Comparing nanobody variants against a streptococcal TetR regulator

The target is a TetR family transcriptional regulator from Streptococcus.

Target sequence: MTSRVYASKKVIADTFFKKLEKDNFNAITISEIVGEANLSRSTFYRYFKNKYSIVQFFIEDLLDAYLLAVDEREIEDFTSLLVIYFEFWKKNKYYLELFKRHNLLDFALDIERKKFLKVLPYSDLPWHHNSSENELFADLIVIGGVWNISLYWLENDFQLEPADLAEEIVKSLSSYKIFI

Starting nanobody, numbered sequentially along the chain: QVQLVESGGGLVQPGGSLRLSCVASGFTDDDDDDAYDGWFRQAPGKEREGLSRIRVRYPRFTSYSDSVKGRFTISRDNAKNTVYLQMNSLKPEDTAVYYCARAILDDDGELSKTYWGQGTQVTVSS

Folding the sequences together gives this model.
Amino acid sequence: MTSRVYASKKVIADTFFKKLEKDNFNAITISEIVGEANLSRSTFYRYFKNKYSIVQFFIEDLLDAYLLAVDEREIEDFTSLLVIYFEFWKKNKYYLELFKRHNLLDFALDIERKKFLKVLPYSDLPWHHNSSENELFADLIVIGGVWNISLYWLENDFQLEPADLAEEIVKSLSSYKIFI
Amino acid sequence: QVQLVESGGGLVQPGGSLRLSCVASGFTDDDDDDAYDGWFRQAPGKEREGLSRIRVRYPRFTSYSDSVKGRFTISRDNAKNTVYLQMNSLKPEDTAVYYCARAILDDDGELSKTYWGQGTQVTVSS
Repeated sequence: MTSRVYASKKVIADTFFKKLEKDNFNAITISEIVGEANLSRSTFYRYFKNKYSIVQFFIEDLLDAYLLAVDEREIEDFTSLLVIYFEFWKKNKYYLELFKRHNLLDFALDIERKKFLKVLPYSDLPWHHNSSENELFADLIVIGGVWNISLYWLENDFQLEPADLAEEIVKSLSSYKIFI
Repeated sequence: QVQLVESGGGLVQPGGSLRLSCVASGFTDDDDDDAYDGWFRQAPGKEREGLSRIRVRYPRFTSYSDSVKGRFTISRDNAKNTVYLQMNSLKPEDTAVYYCARAILDDDGELSKTYWGQGTQVTVSS
């Protein structure tokens, strides 16, 4: 994606998410979005099919930031991936709350799953033993479980720090004989 | 045109080391978003074997086959669009033609296109 195309998409997405602070998802029109962004409807449809495709772009952009943060730091184990992941969502808790308010949490998980399935197979994780079927379902359990834990953690005002939460998860999983 | 060029092969004694390089050219930024580079090898009379993979956009995301894990290290220099394979503790059974490849994933994460280099010979012999 060229930097000009990215910048145009970003303006539309930021405008839409600003409107989501005040208005219901279904009540916001494309005309309102482009009017506030100082763009045409034809420019909108060059980049997006509908409001859900804006949400998809926004979430993918957030997850790219997470993956770049992982790439920037030395990652040696699963615990470190979890720490960065929980730090990321705590920093971005405002958007988690918006997704919850507008019934977008299931859509966000769908996007996260697709994004992470392109990346996790290229990681040296404890359960990656050259069996693609076993690795896939383990990856799916981790993606779904960690997402669910993030939502529980949000609902409990982020009581544990990211590192402590990551350690408790790893300790809990290590204590179950079904994962040995 | 898109191109992958390997270098760094040769003859080495058992226990020795080699570093392979693969320079990529002609790829677009959009291709790189959902791409990985890989190293493969093929010994005479055997099937091509995948050794290691690295995500182009996120080069800390790497994986290794069990046959080379701990001995081989994949890395990228994104400024030079170059992928490397550092091979240590080489054994006679590592003797093969080594290939780099770039694979492009589609939106569903499935393989869309694969580009192959011409290969470089590695021979491990006393």

All structures and effects on binding here are computed predictions, plausible perhaps, but never measured.

The first candidate is D106Y+G109L, in the nanobody's CDR3, where both original residues only graze target K118. It scores far below the starting design, which remains the parent. No reliable binding pose is predicted, so the cause is uncertain. Two bulky side chains may crowd the loop, or it may need the glycine's flexibility or the negative charge near the lysine.

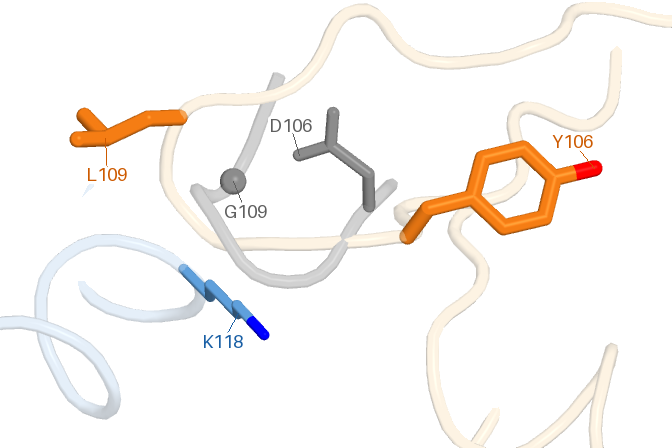
G109L+D106Y laid onto the parent's pose near target K118, with old side chains in gray, new ones in orange and target residues in blue. In every panel, a dashed line is a polar contact in that particular model; the text counts only contacts that most of the models share.

P59R+R60I alters CDR2, where P59 brushes target D71, and R60 rests against that aspartate and hydrogen bonds to it through its own backbone. The pair is predicted to be harmful, and the nanobody cannot be placed with confidence. Losing the rigid proline or moving the positive charge could each unsettle the loop beside this acidic stretch of the target.

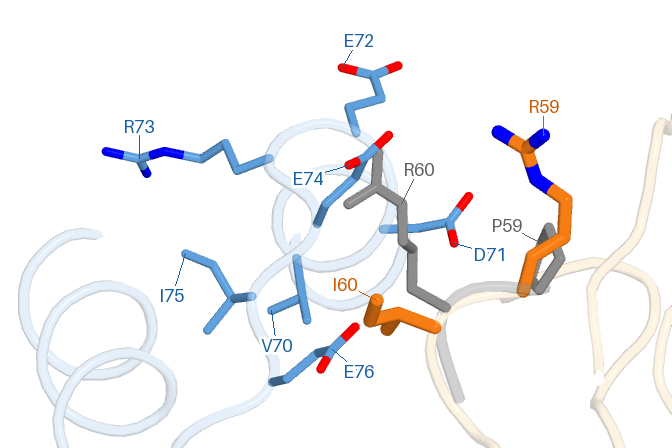
R60I+P59R beside the target stretch from V70 to E76.

Y58F removes the hydroxyl from a CDR2 tyrosine that hydrogen bonds to target D64 and lies against target L67, L68 and V119. This candidate scores far below the parent and has no dependable pose. Since phenylalanine keeps the ring, the hydroxyl seems essential, probably because its bond to D64 holds the ring on the hydrophobic patch.

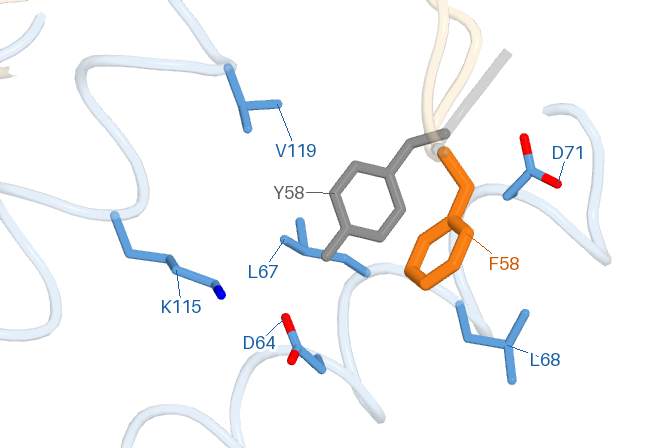
Y58F among target D64, L67, L68, D71, K115 and V119.

F61Y adds a hydroxyl to the CDR2 ring that nestles among target L67, V70, V119 and Y122. The substitution is predicted to be very harmful, leaving no convincing complex. These largely nonpolar surroundings probably offer a hydroxyl neither room nor a bonding partner.

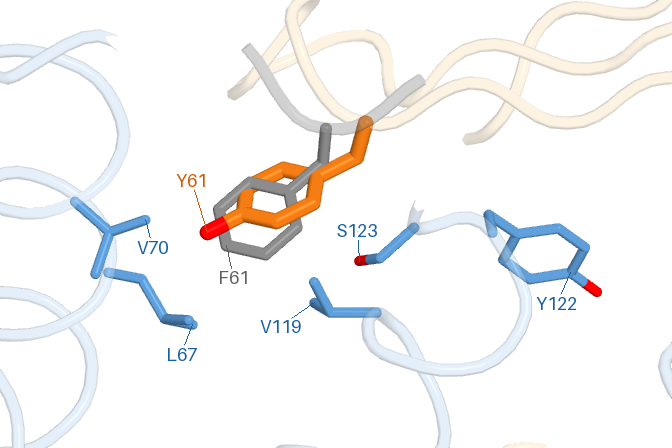
F61Y with target L67, V70, V119, Y122 and S123.

Next, R60A trims the CDR2 arginine that leans on target D71 and bonds to it through the nanobody backbone. It scores far below the parent, and its pose is uncertain. Alanine could still make a backbone hydrogen bond, so the side chain itself appears to matter, plausibly for its reach and its positive charge near acidic target residues.

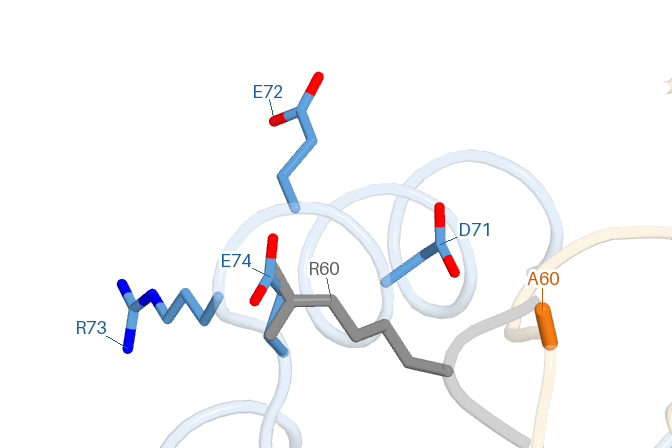
R60A next to target D71, E72, R73 and E74.

D108N+E110R replaces two acidic CDR3 residues, neither in lasting contact with the target. The candidate scores above the parent and takes its place. The new residues make no lasting contact either, although nanobody Y58 gains a hydrogen bond to target K115. Local contacts do not explain the gain, but reduced repulsion within a very acidic loop is one possibility.

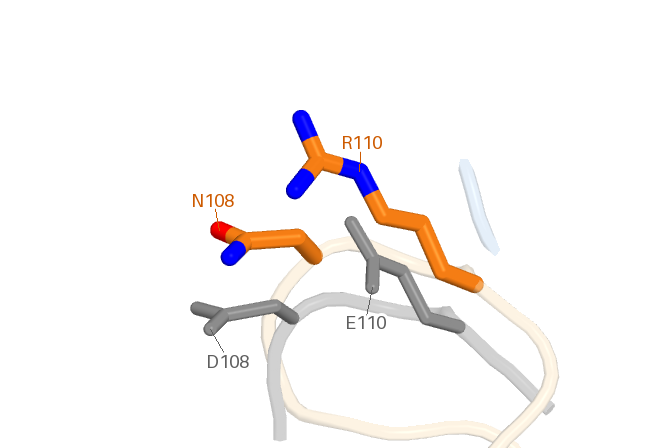
D108N+E110R, with no target residue close enough to be drawn.

R55K+F61Y pairs the tyrosine at the hydrophobic position 61 with a change to CDR2 R55, which hydrogen bonds to the backbone of target K118 and lies against target Y122. The combination is predicted to be very harmful and yields no trustworthy pose. F61Y alone could account for this, so little can be concluded about the lysine.

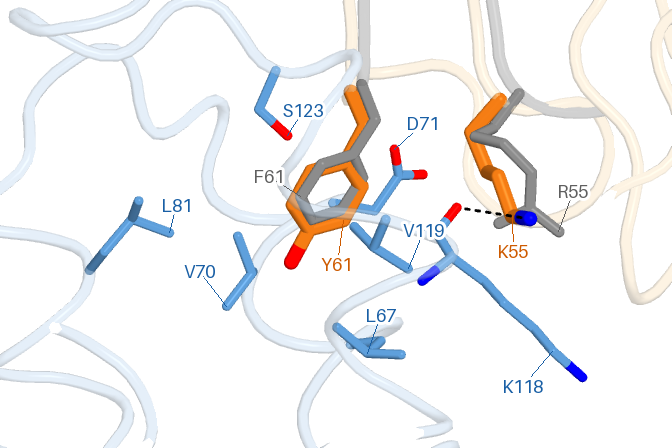
F61Y+R55K with target residues including L67, V70, K118 and V119.

In Y36M+R57Y, the residues replaced are a CDR1 tyrosine touching target Y122 and a CDR2 arginine that forms a salt bridge with target D64. The result scores far below the parent, with no well-defined complex. Loss of the charge pair is a plausible cause, though the methionine may contribute.

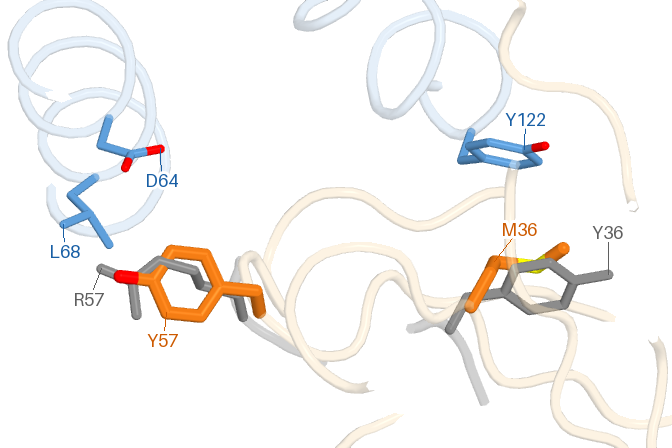
R57Y+Y36M with target D64, L68 and Y122.

R53Y+L105F introduces two aromatic rings. In the parent, CDR2 R53 hydrogen bonds to the backbone of target P121 and contacts target Y122, while CDR3 L105 sits against target K118 and Y122. This pair is predicted to be strongly harmful, and no pose is reliable. The rings may overcrowd Y122, or the arginine's hydrogen bond may be missed.

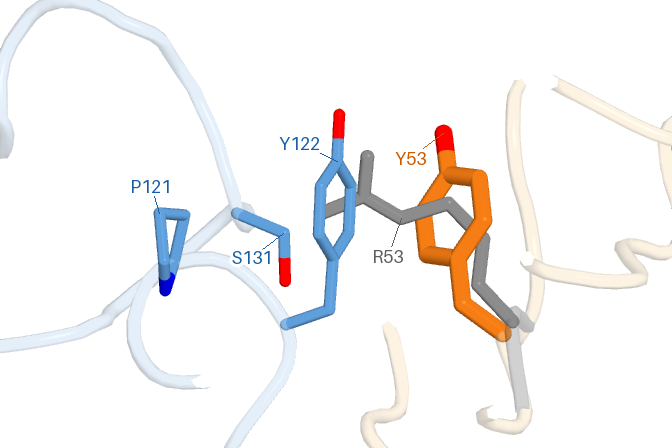
R53Y near target P121, Y122 and S131.

Y36V puts a small, branched side chain in place of the CDR1 ring that meets target Y122. It scores far above the parent and is carried forward. Valine still touches Y122, while nanobody L105 loses its contact with that residue. The contacts alone do not explain so large a gain, but a compact side chain may let the surrounding loops settle more easily around the target's ring.

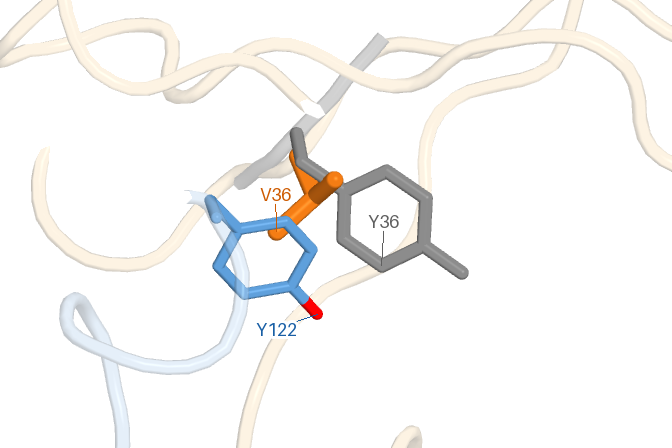
Y36V beside target Y122.

R55L+L111I changes the CDR2 arginine that bonds to the target K118 backbone and contacts Y122, along with a CDR3 leucine that only skims Y122. The candidate scores about level with the parent, which is kept. L55 lies against target V119 and Y122, I111 makes no lasting contact, and nanobody L105 again meets Y122. Nonpolar packing may make up for the lost hydrogen bond.

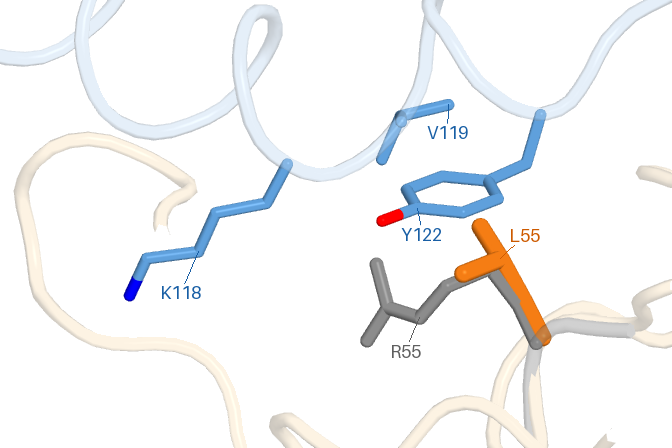
R55L with target K118, V119 and Y122.

R55I+L111P replaces the same two residues, the arginine engaging target K118 and Y122 and the leucine at the fringe of Y122. This pair is predicted to be helpful and becomes the parent. I55 rests on Y122, which P111 only grazes. Nearby, nanobody T62 trades its backbone hydrogen bond with target Y122 for one with D124. Nanobody S63 now bonds to the Y122 backbone and touches target S123, while F61 loses contact with Y122. The branched isoleucine may encourage this new fit along the target loop, but its effect cannot be separated from the proline's.

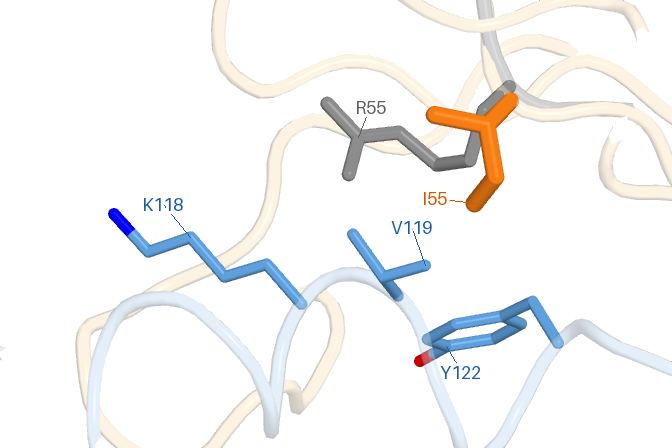
R55I with target K118, V119 and Y122.

D30V+I55E removes a CDR1 aspartate that hydrogen bonds to the backbone of target M1, and puts an acid where isoleucine meets target Y122. It scores below the parent. V30 hardly reaches M1, and E55 lies against target V119. Nanobody D29 also loses its contact with M1, and S63 its bond to Y122. Either a charge on a nonpolar surface or the looser hold on M1 could be responsible.

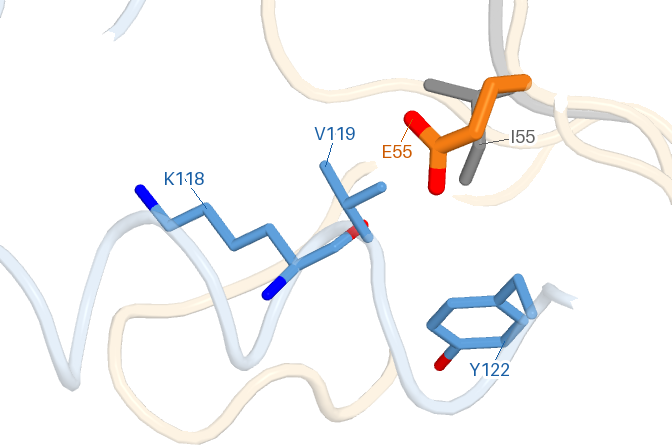
I55E with target K118, V119 and Y122.

D30E lengthens the aspartate that bonds to target M1 while keeping its charge. It is predicted to be harmless but brings no gain, so the parent stays. E30 only brushes M1, and nanobody D29 again loses its contact there. These contacts therefore seem dispensable, which points to I55E as the likelier problem in the previous candidate.

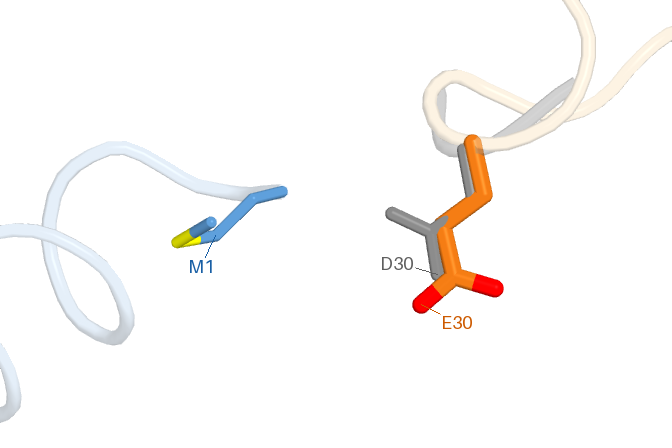
D30E near target M1.

P59N replaces the CDR2 proline that lightly touches target D71. The candidate scores about the same as the parent and is not carried forward. The N59 backbone hydrogen bonds to D71, nanobody I55 and F61 gain contacts with target V119 and L81 respectively, and Y58 loses one with D71. Unlike proline, asparagine has a backbone NH to donate, but greater flexibility may offset the added bond.

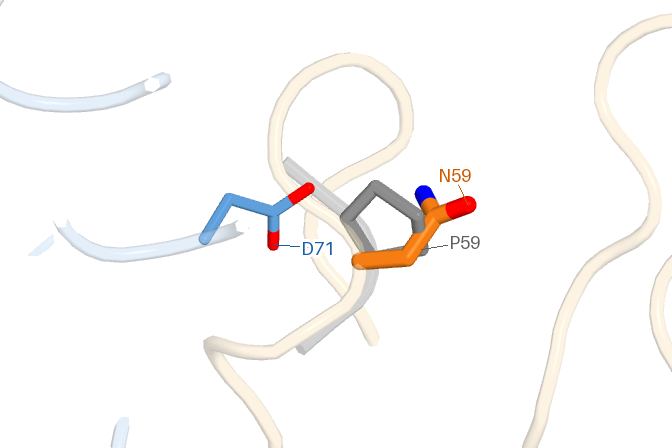
P59N beside target D71.

The best design overall carries Y36V+R55I+D108N+E110R+L111P. It scores far above the start, and its interface is predicted with confidence.

Final sequence: QVQLVESGGGLVQPGGSLRLSCVASGFTDDDDDDAVDGWFRQAPGKEREGLSRIIVRYPRFTSYSDSVKGRFTISRDNAKNTVYLQMNSLKPEDTAVYYCARAILDDNGRPSKTYWGQGTQVTVSS

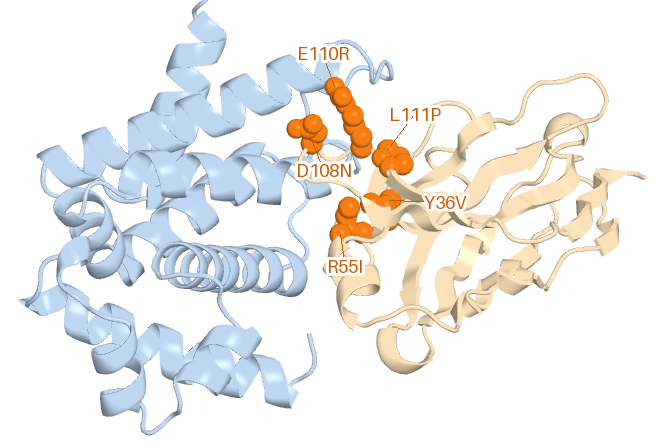
The final complex, with the target in pale blue, the nanobody in pale orange and the side chains that differ from the start as orange spheres.

The predictions favor a binder whose CDR2 grips the target helix around D64 to D71. On the nanobody, that means R57 pairing with target D64, a tyrosine at 58 bonding to target D64 and K115, an arginine at 60 reaching target D71 and E74, and a phenylalanine at 61 against target L67, V70 and V119. Nanobody T62, S63 and Y64 add hydrogen bonds along the target loop from Y122 to D124, while D34 and D107 form salt bridges with target K118.

Around target Y122, the favored binder has a compact valine at 36, keeps R53 and L105, and carries isoleucine at 55 together with proline at 111. The less acidic CDR3 pair N108 and R110 is also preferred, and positions 30 and 59 tolerate some change. The predictions argue against removing the hydroxyl at 58, adding one at 61 or cutting back the arginine at 60. Less certainly, since these changes come in pairs, they also disfavor an acid at 55, losing the charge at 57 and adding bulk near target K118 and Y122.